Reading the interface of a minibinder for a DUF551 protein

The starting design is a 64-residue minibinder that rests a helix and the edge of a small sheet against its target, a DUF551 domain-containing protein from a Magnetococcales bacterium. All structures and binding effects described here are computed, not measured.

Target sequence: MTQTEQSFKKKTLSELSKQFESWGFTDIRTPHLPEKHLPTRTVSGFHPDMTFKKHNVLFIVEVVSGGVLENDGNFDKWLVYSDRAKDVKGCFWILVPEGCKVEFVSKINDLYINASVHEL

Starting binder: MTEKEKKELLEEFKKIYIKMFNLSEEEAKKYRFSLEVRGNFLYLVVSLKGSDKPEFEEPVYELQ

Structure prediction before any mutation:
């Protein structure tokens, strides 16, 4: 992962964790903010960018800075996260740059990845 | 879960949804929000008024 991508994830997840805490989400975990949060638990050897819970429902979250082409190496692990969310009756959310929602929804539908796509 | 508790849960997740999708007050009025029991979970279901297909349906509460 590049230094630019590391900086993007740290900044974005720092802001998101505060927002999710304000909404009452608990057990927030992320490997990108080790000074504040425990790392996420692995899902088939991968570490999601963030996980949290509310009312005993698990939420798995991924954040990206680029479009579909820049993320072609990530869809395999997103399928894994999709399957885990389905198995435990949780949620998988992919947070994408403004303007990218339609292309990501199209791509994940083509790959049978069940996720809710939200623009940052 | 009582009817009062269901209403409170629905209002809580409606507020979260509005924030997550950056909806204005006017945009939010275009949607119907409900809770549906599916297995051992309550699902938040969100549809545009007049639409048969939900735009969002996710588990939000595990029934005990």
């Amino acid at each position: 992962m590049t230094q630019t991508e590391q900086s993007f994830k740290k900044k974005t997840l720092s802001e998101l964790s505060k927002q999710f805490e304000s909404w009452g989400f608990t057990d927030i975990r992320t490997p990108h903010l080790p000074e504040k949060h425990l790392p996420t638990r692995t899902v088939s050897g991968f570490h999601p960018d963030m996980t949290f819970k509310k009312h005993n429902v698990l939420f798995i979250v991924e954040v990206v800075s680029g479009g579909v082409l820049e993320n072609d190496g990530n869809f395999d692990k997103w399928l894994v996260y999709s399957d885990r969310a389905k198995d435990v009756k949780g949620c998988f959310w992919i947070l994408v740059p403004e303007g990218c929602k339609v292309e990501f929804v199209s791509k994940i539908n083509d790959l049978y990845i069940n996720a809710s796509v939200h623009e940052l | 879960m009582t009817e009062k508790e269901k209403k409170e849960l629905l209002e809580e997740f409606k507020k979260i949804y509005i924030k997550m999708f950056n909806l204005s007050e006017e945009e939010a009025k275009k949607y119907r929000f409900s809770l549906e029991v599916r297995g051992n979970f309550l699902y938040l279901v969100v549809s545009l008024k007049g639409s048969d297909k939900p735009e969002f349906e996710e588990p939000v509460y595990e029934l005990q």

On the binder's first helix, Leu9, Glu12 and Phe13 meet the target's Lys54–His55 segment, with Glu12 forming a salt bridge to Lys54. Further along, Ile16, Lys19, Met20 and Phe21 cover a patch of target rings: Phe20, Trp23, Phe25, Trp93 and His118. From the binder's sheet, Phe41, Glu58, Pro59, Tyr61 and Glu62 reach target residues 55–57 and 89–91.

Every mutation is in the binder. Each mutant is built on and compared with the baseline, the best design so far, and its mutations are kept only if it becomes the new baseline.

What does adding a hydroxyl through F41Y do? Prediction: affinity falls. Phe41 lies against the target's Val57 and Lys89, but the model cannot place the mutant reliably, so the hydroxyl's role is unclear.

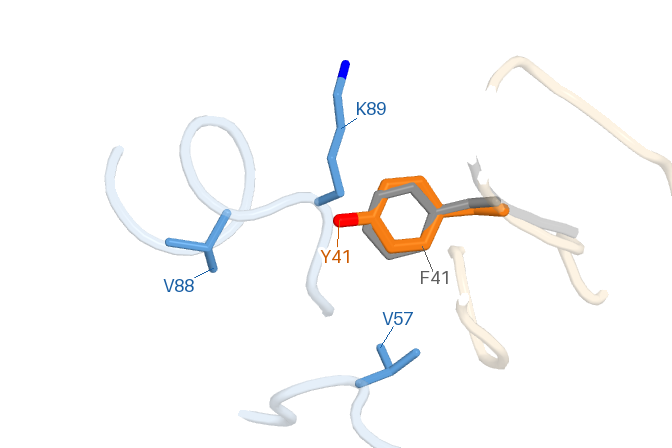
F41Y near target Val57, Val88 and Lys89, with the old side chain gray, the new one orange and target residues blue. Only one of the repeated predictions is pictured each time, with dashes for its possible hydrogen bonds; the text goes by what most predictions agree on, which may be fewer bonds.

How does Y61N fare? Prediction: the mutant is less likely to bind. Tyr61 rests on the target's His55, and no dependable pose emerges with asparagine. The small amide plausibly offers too little surface to replace a ring.

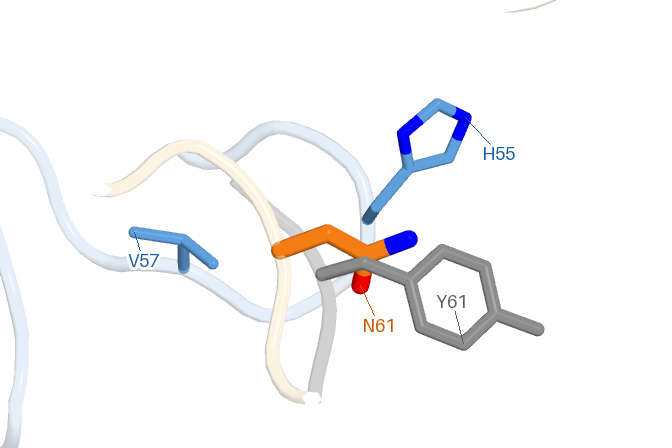
Y61N beside target His55 and Val57.

Suppose two lysines enter, I16K and E62K? Prediction: the calculation disfavors the pair. Ile16 covers the target's Trp23 and Phe25, while Glu62 hydrogen-bonds to Asn56 and, backbone to backbone, to His55. The mutant's placement is uncertain; either a charge among aromatic rings or the charge reversal could be responsible.

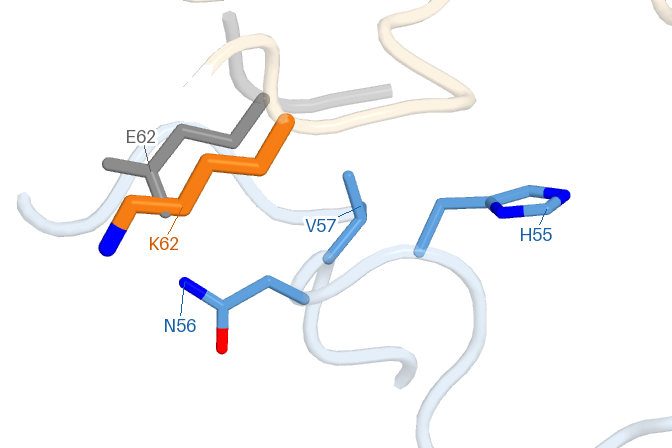
E62K laid onto the earlier design's pose, with target His55, Asn56 and Val57.

What about F13W with F21N? Prediction: affinity rises sharply, and this becomes the baseline. Phe13 touched the target's Lys54 and His55; Trp13 keeps Lys54 and reaches Phe25, Phe59 and Trp93. Asn21 trades packing against target His118 for a hydrogen bond to it. The larger indole probably fills the aromatic patch better, though the credit cannot be divided. The gain comes even as binder Leu9 and Glu12 let go of His55.

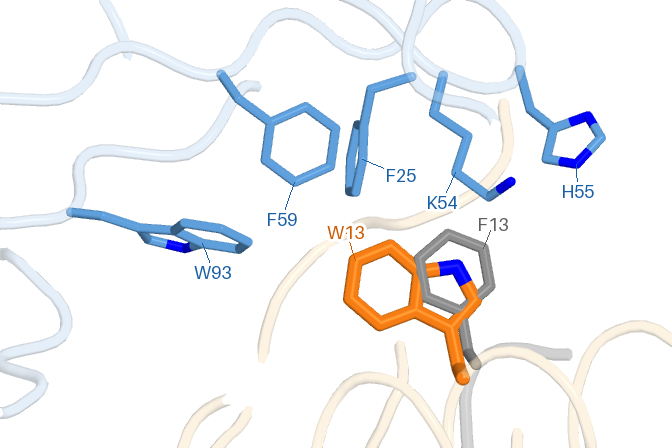
F13W among target Phe25, Lys54, His55, Phe59 and Trp93.

Now consider E12R with E62L: what follows? Prediction: binding is severely impaired, and the model finds no trustworthy arrangement. Arginine puts a positive charge where Glu12 paired with the target's Lys54, and leucine lacks a polar side chain for target Asn56. Either might matter.

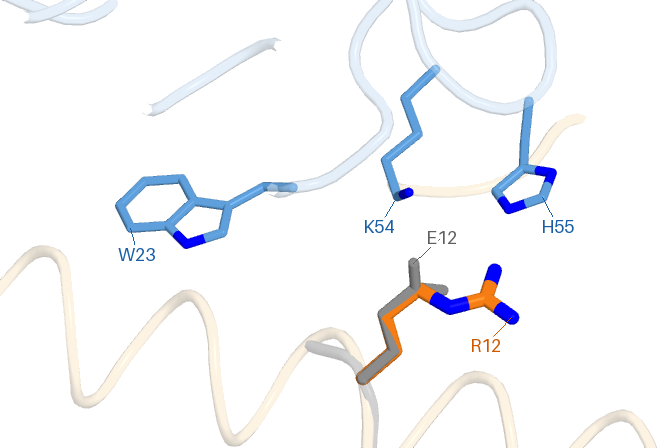
E12R laid onto the earlier design's pose, with target Trp23, Lys54 and His55.

Where do I16L and F41N take the design? Prediction: affinity decreases. Leu16 keeps the target's Trp23 and adds Phe25, whereas Asn41 only grazes Val57 and Lys89. Losing the phenyl ring's cover is one possible cost, but the leucine may contribute too.

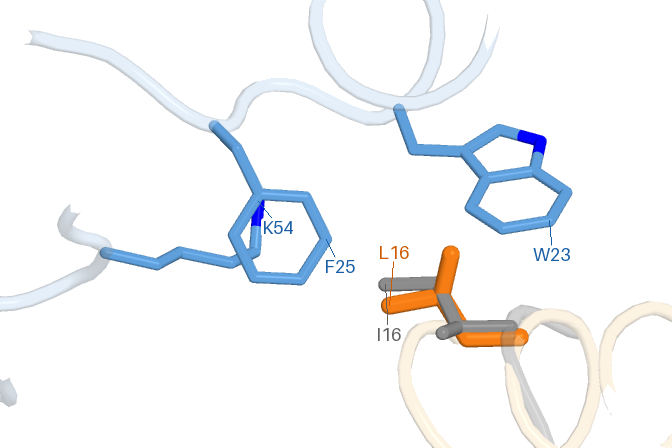
I16L near target Trp23, Phe25 and Lys54.

What if F41Q and Y61E make two aromatic positions polar? Prediction: the mutant is far less likely to bind. The rings lay on the target's Val57, Lys89 and His55, and without them the pose is unresolved. Flexible polar chains probably substitute poorly for these flat surfaces.

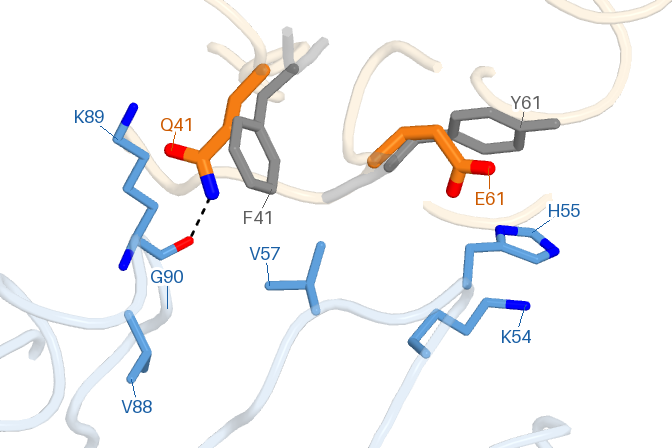
Y61E and F41Q with target Lys54, His55, Val57 and Val88 to Gly90.

How does the model respond to K53R, in a binder loop? Prediction: binding improves, and Arg53 joins the baseline. Neither lysine nor arginine touches the target consistently, so the contacts leave this gain unexplained.

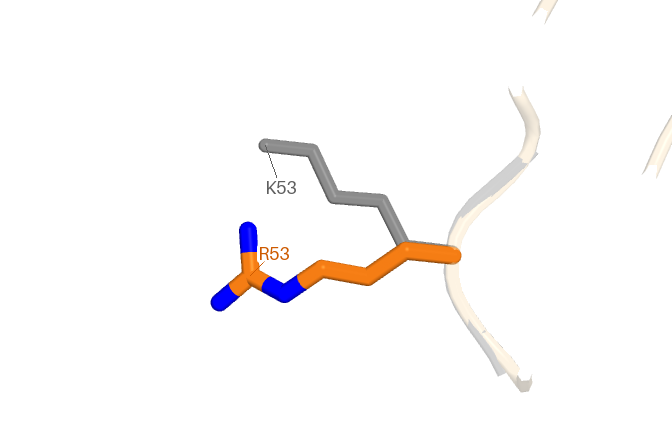
K53R, with no target residue close enough to be drawn.

What happens when E12F replaces an acid with a ring? Prediction: affinity drops steeply. Phe12 packs against the target's Trp23, Phe25 and Lys54, but the salt bridge is gone. Binder Asn21 also loses its bond to target His118, and binder Phe56 its contact with target Ser116. New packing apparently cannot repay these losses.

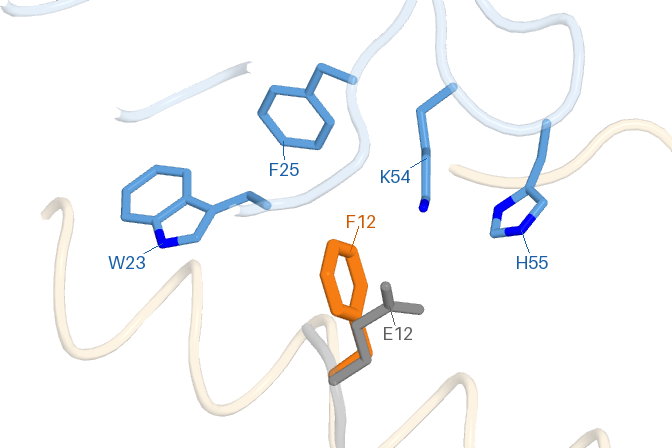
E12F with target Trp23, Phe25, Lys54 and His55.

And E58Q together with Y61L? Prediction: the calculation disfavors them. In the baseline, Glu58 packs on the target's Cys91 and hydrogen-bonds to Trp93 and Ser116; Gln58 drops the Ser116 bond. Leu61 still meets His55, but binder Phe56 and Glu62 stop packing on target Ser116 and Asn56, respectively. The strand seems to sit less snugly.

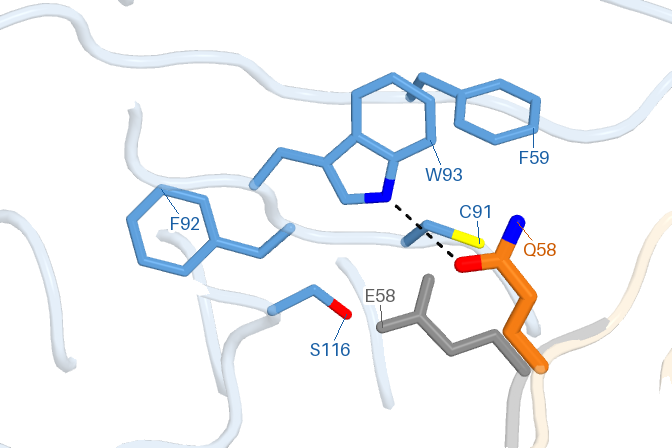
E58Q with target Phe59, Cys91, Phe92, Trp93 and Ser116.

What comes of E12P with P59G? Prediction: the mutant is much less likely to bind, and its position is uncertain. Proline removes the salt bridge to target Lys54 and may distort the helix, while glycine removes the ring that lay on target Gly90 and Cys91.

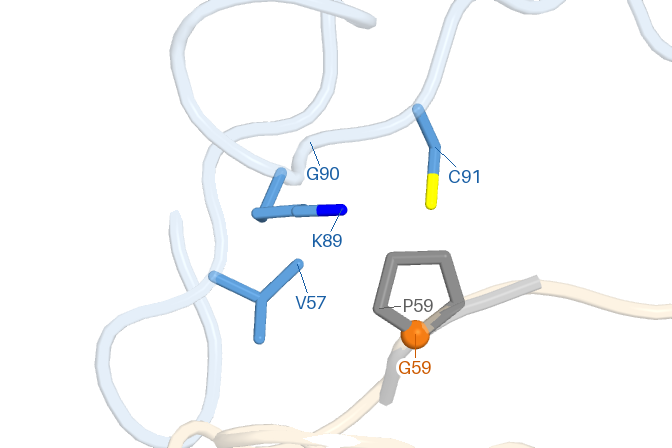
P59G laid onto the earlier design's pose, with target Val57, Lys89, Gly90 and Cys91.

How does P59K do alone? Prediction: affinity falls a long way. Lys59 touches the target's Lys89 and Gly90 and hydrogen-bonds to the Gly90 backbone, but leaves Cys91. Binder Asn21, Phe56 and Glu58 lose links to target His118, Ser116 and Trp93, respectively. Compact, rigid proline may help seat the whole strand.

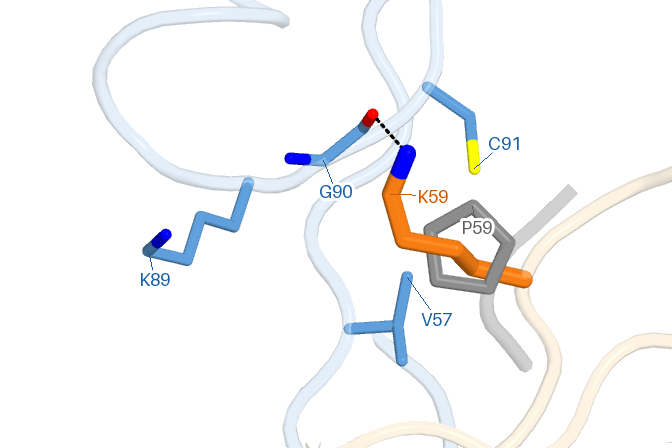
P59K with target Val57, Lys89, Gly90 and Cys91.

What does F41Y do on this baseline, accompanied by L48K? Prediction: affinity is essentially unchanged, and neither mutation is kept. Tyr41 preserves the packing on target Val57 and Lys89, and position 48 has no lasting target contact either way. Tyrosine's earlier cost therefore seems to depend on the surrounding sequence.

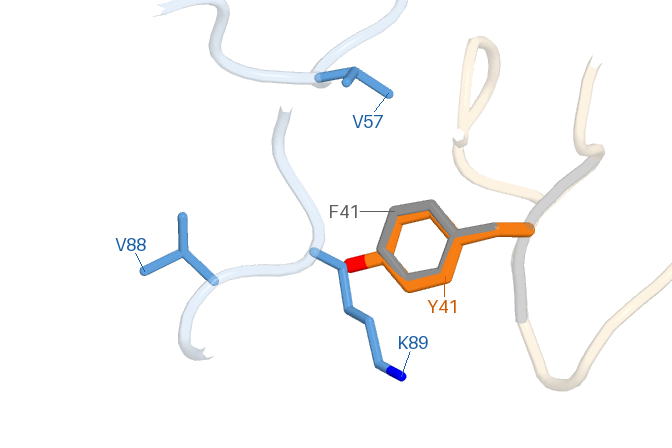
F41Y with target Val57, Val88 and Lys89.

What should we expect from E12L and K19G? Prediction: binding is impaired. Leu12 gives up the salt bridge and merely brushes the target's Trp23 and Lys54, while Gly19 loses most of the lysine's contact with Trp23. Binder Trp13 also leaves Lys54. Glycine may additionally loosen the helix.

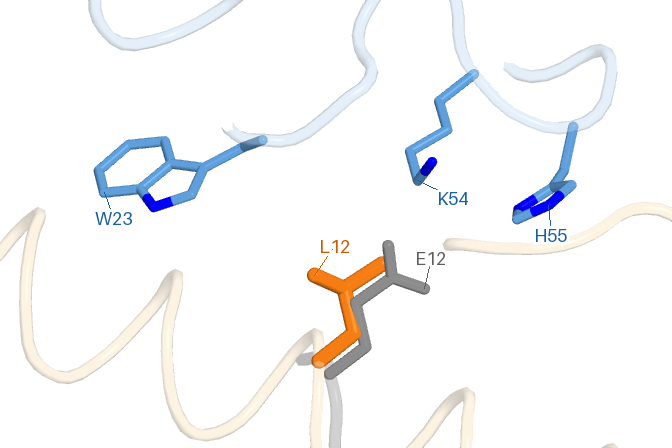
E12L with target Trp23, Lys54 and His55.

What is the effect of I16L by itself? Prediction: affinity decreases greatly. Leucine again adds target Phe25 to Trp23, while binder Trp13 loses target Lys54. The different branching may disturb neighboring packing, but the contacts scarcely explain so large a drop, or why it was milder alongside F41N on an earlier baseline.

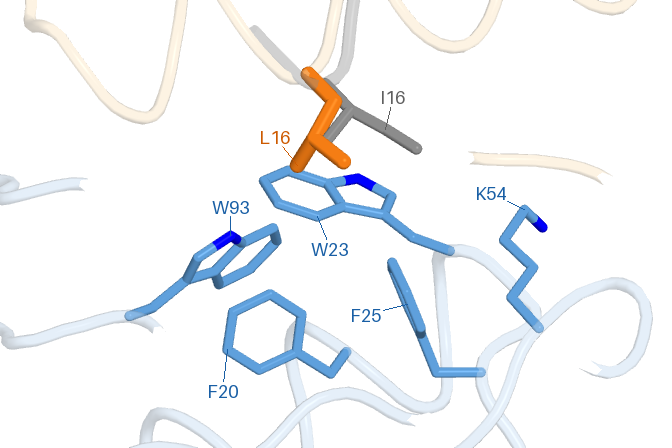
I16L among target Phe20, Trp23, Phe25, Lys54 and Trp93.

How about E12M with Y43H? Prediction: the calculation strongly disfavors this mutant. Met12 touches the target's Lys54 but cannot pair with its charge, and His43 loses tyrosine's faint contact with Lys89. Binder Pro59 gains target Val57, while Trp13 and Phe56 lose their contacts with Lys54 and Ser116. The missing salt bridge is again a suspect.

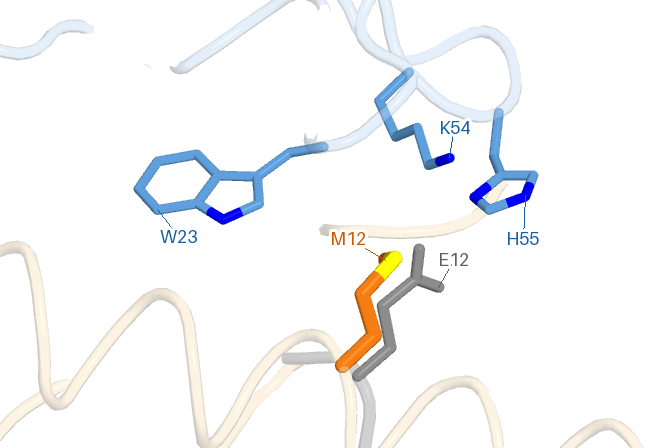
E12M with target Trp23, Lys54 and His55.

What results from combining I16L and E58Q? Prediction: the mutant is far less likely to bind. Gln58 this time retains target Cys91, Trp93 and Ser116, and binder Pro59 gains Val57. Leu16 adds Phe25 and Trp13 leaves Lys54, as with I16L alone, so the leucine could account for the decline.

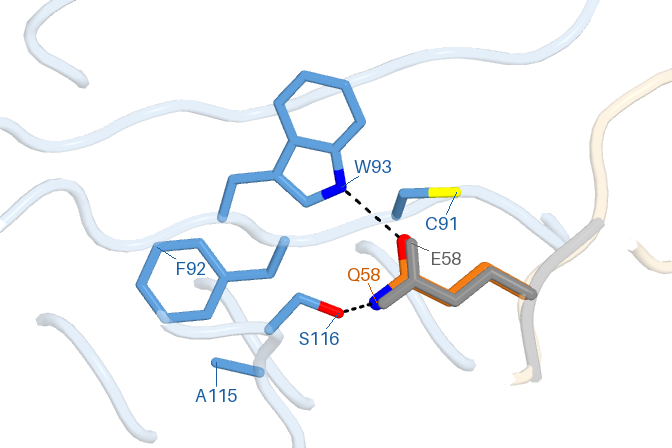
E58Q with target Cys91, Phe92, Trp93, Ala115 and Ser116.

What do K19P and N22K bring? Prediction: affinity increases, and both enter the baseline. Pro19 keeps the contact with target Trp23. Where Asn22 hardly reached target Glu119, Lys22 hydrogen-bonds to the backbone of Leu120, and binder Ile16 gains Lys54. Lysine's reach and charge may suit the target's acidic C-terminal end, though neither mutation is tested alone.

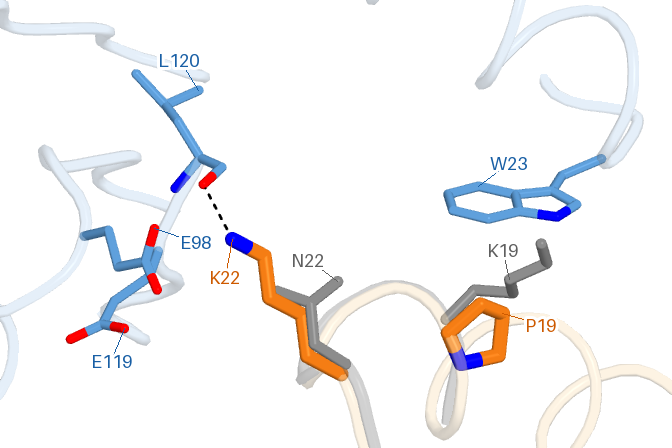
N22K and K19P with target Trp23, Glu98, Glu119 and Leu120.

How does W13N with F41Y compare? Prediction: binding is badly impaired, with no reliable pose. Trp13 covered the target's Phe25, Phe59 and Trp93, which a small amide could hardly do. It is the likelier cause, although Tyr41, at the Val57 and Lys89 contact, has a mixed history.

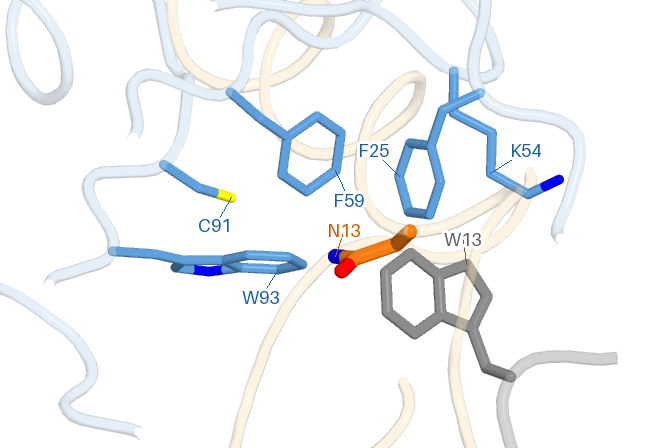
W13N laid onto the earlier design's pose, with target Phe25, Lys54, Phe59, Cys91 and Trp93.

The best design overall carries F13W, K19P, F21N, N22K and K53R. Its interface is modelled with confidence, and its predicted affinity is far above that of the start.

Final binder: MTEKEKKELLEEWKKIYIPMNKLSEEEAKKYRFSLEVRGNFLYLVVSLKGSDRPEFEEPVYELQ

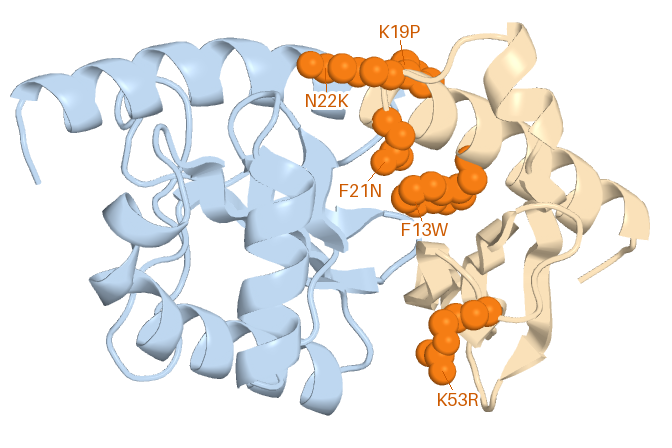
The final complex, with the target pale blue, the binder pale orange and side chains that differ from the start as orange spheres.

What, then, does this target want? The predictions favor a nonpolar helix face over its aromatic patch: tryptophan at binder position 13 and isoleucine at 16, with Pro19 and the never-varied Met20 against target Trp23. Around that core they favor polar partners: Glu12 for target Lys54, Asn21 for His118 and Lys22 for the Leu120 backbone. Some of these preferences rest on paired mutations.

On the sheet, the calculations favor keeping Phe41 over target Val57 and Lys89, Glu58 toward Trp93 and Ser116, Pro59 on Gly90 and Cys91, and Tyr61 and Glu62 along His55 and Asn56. Arg53 is favored without a visible contact. They argue against removing the acid at 12, putting leucine at 16, replacing Pro59, or exchanging the interface rings at 13, 41 and 61 for nonaromatic polar side chains, even when a substitution brings a new contact of its own.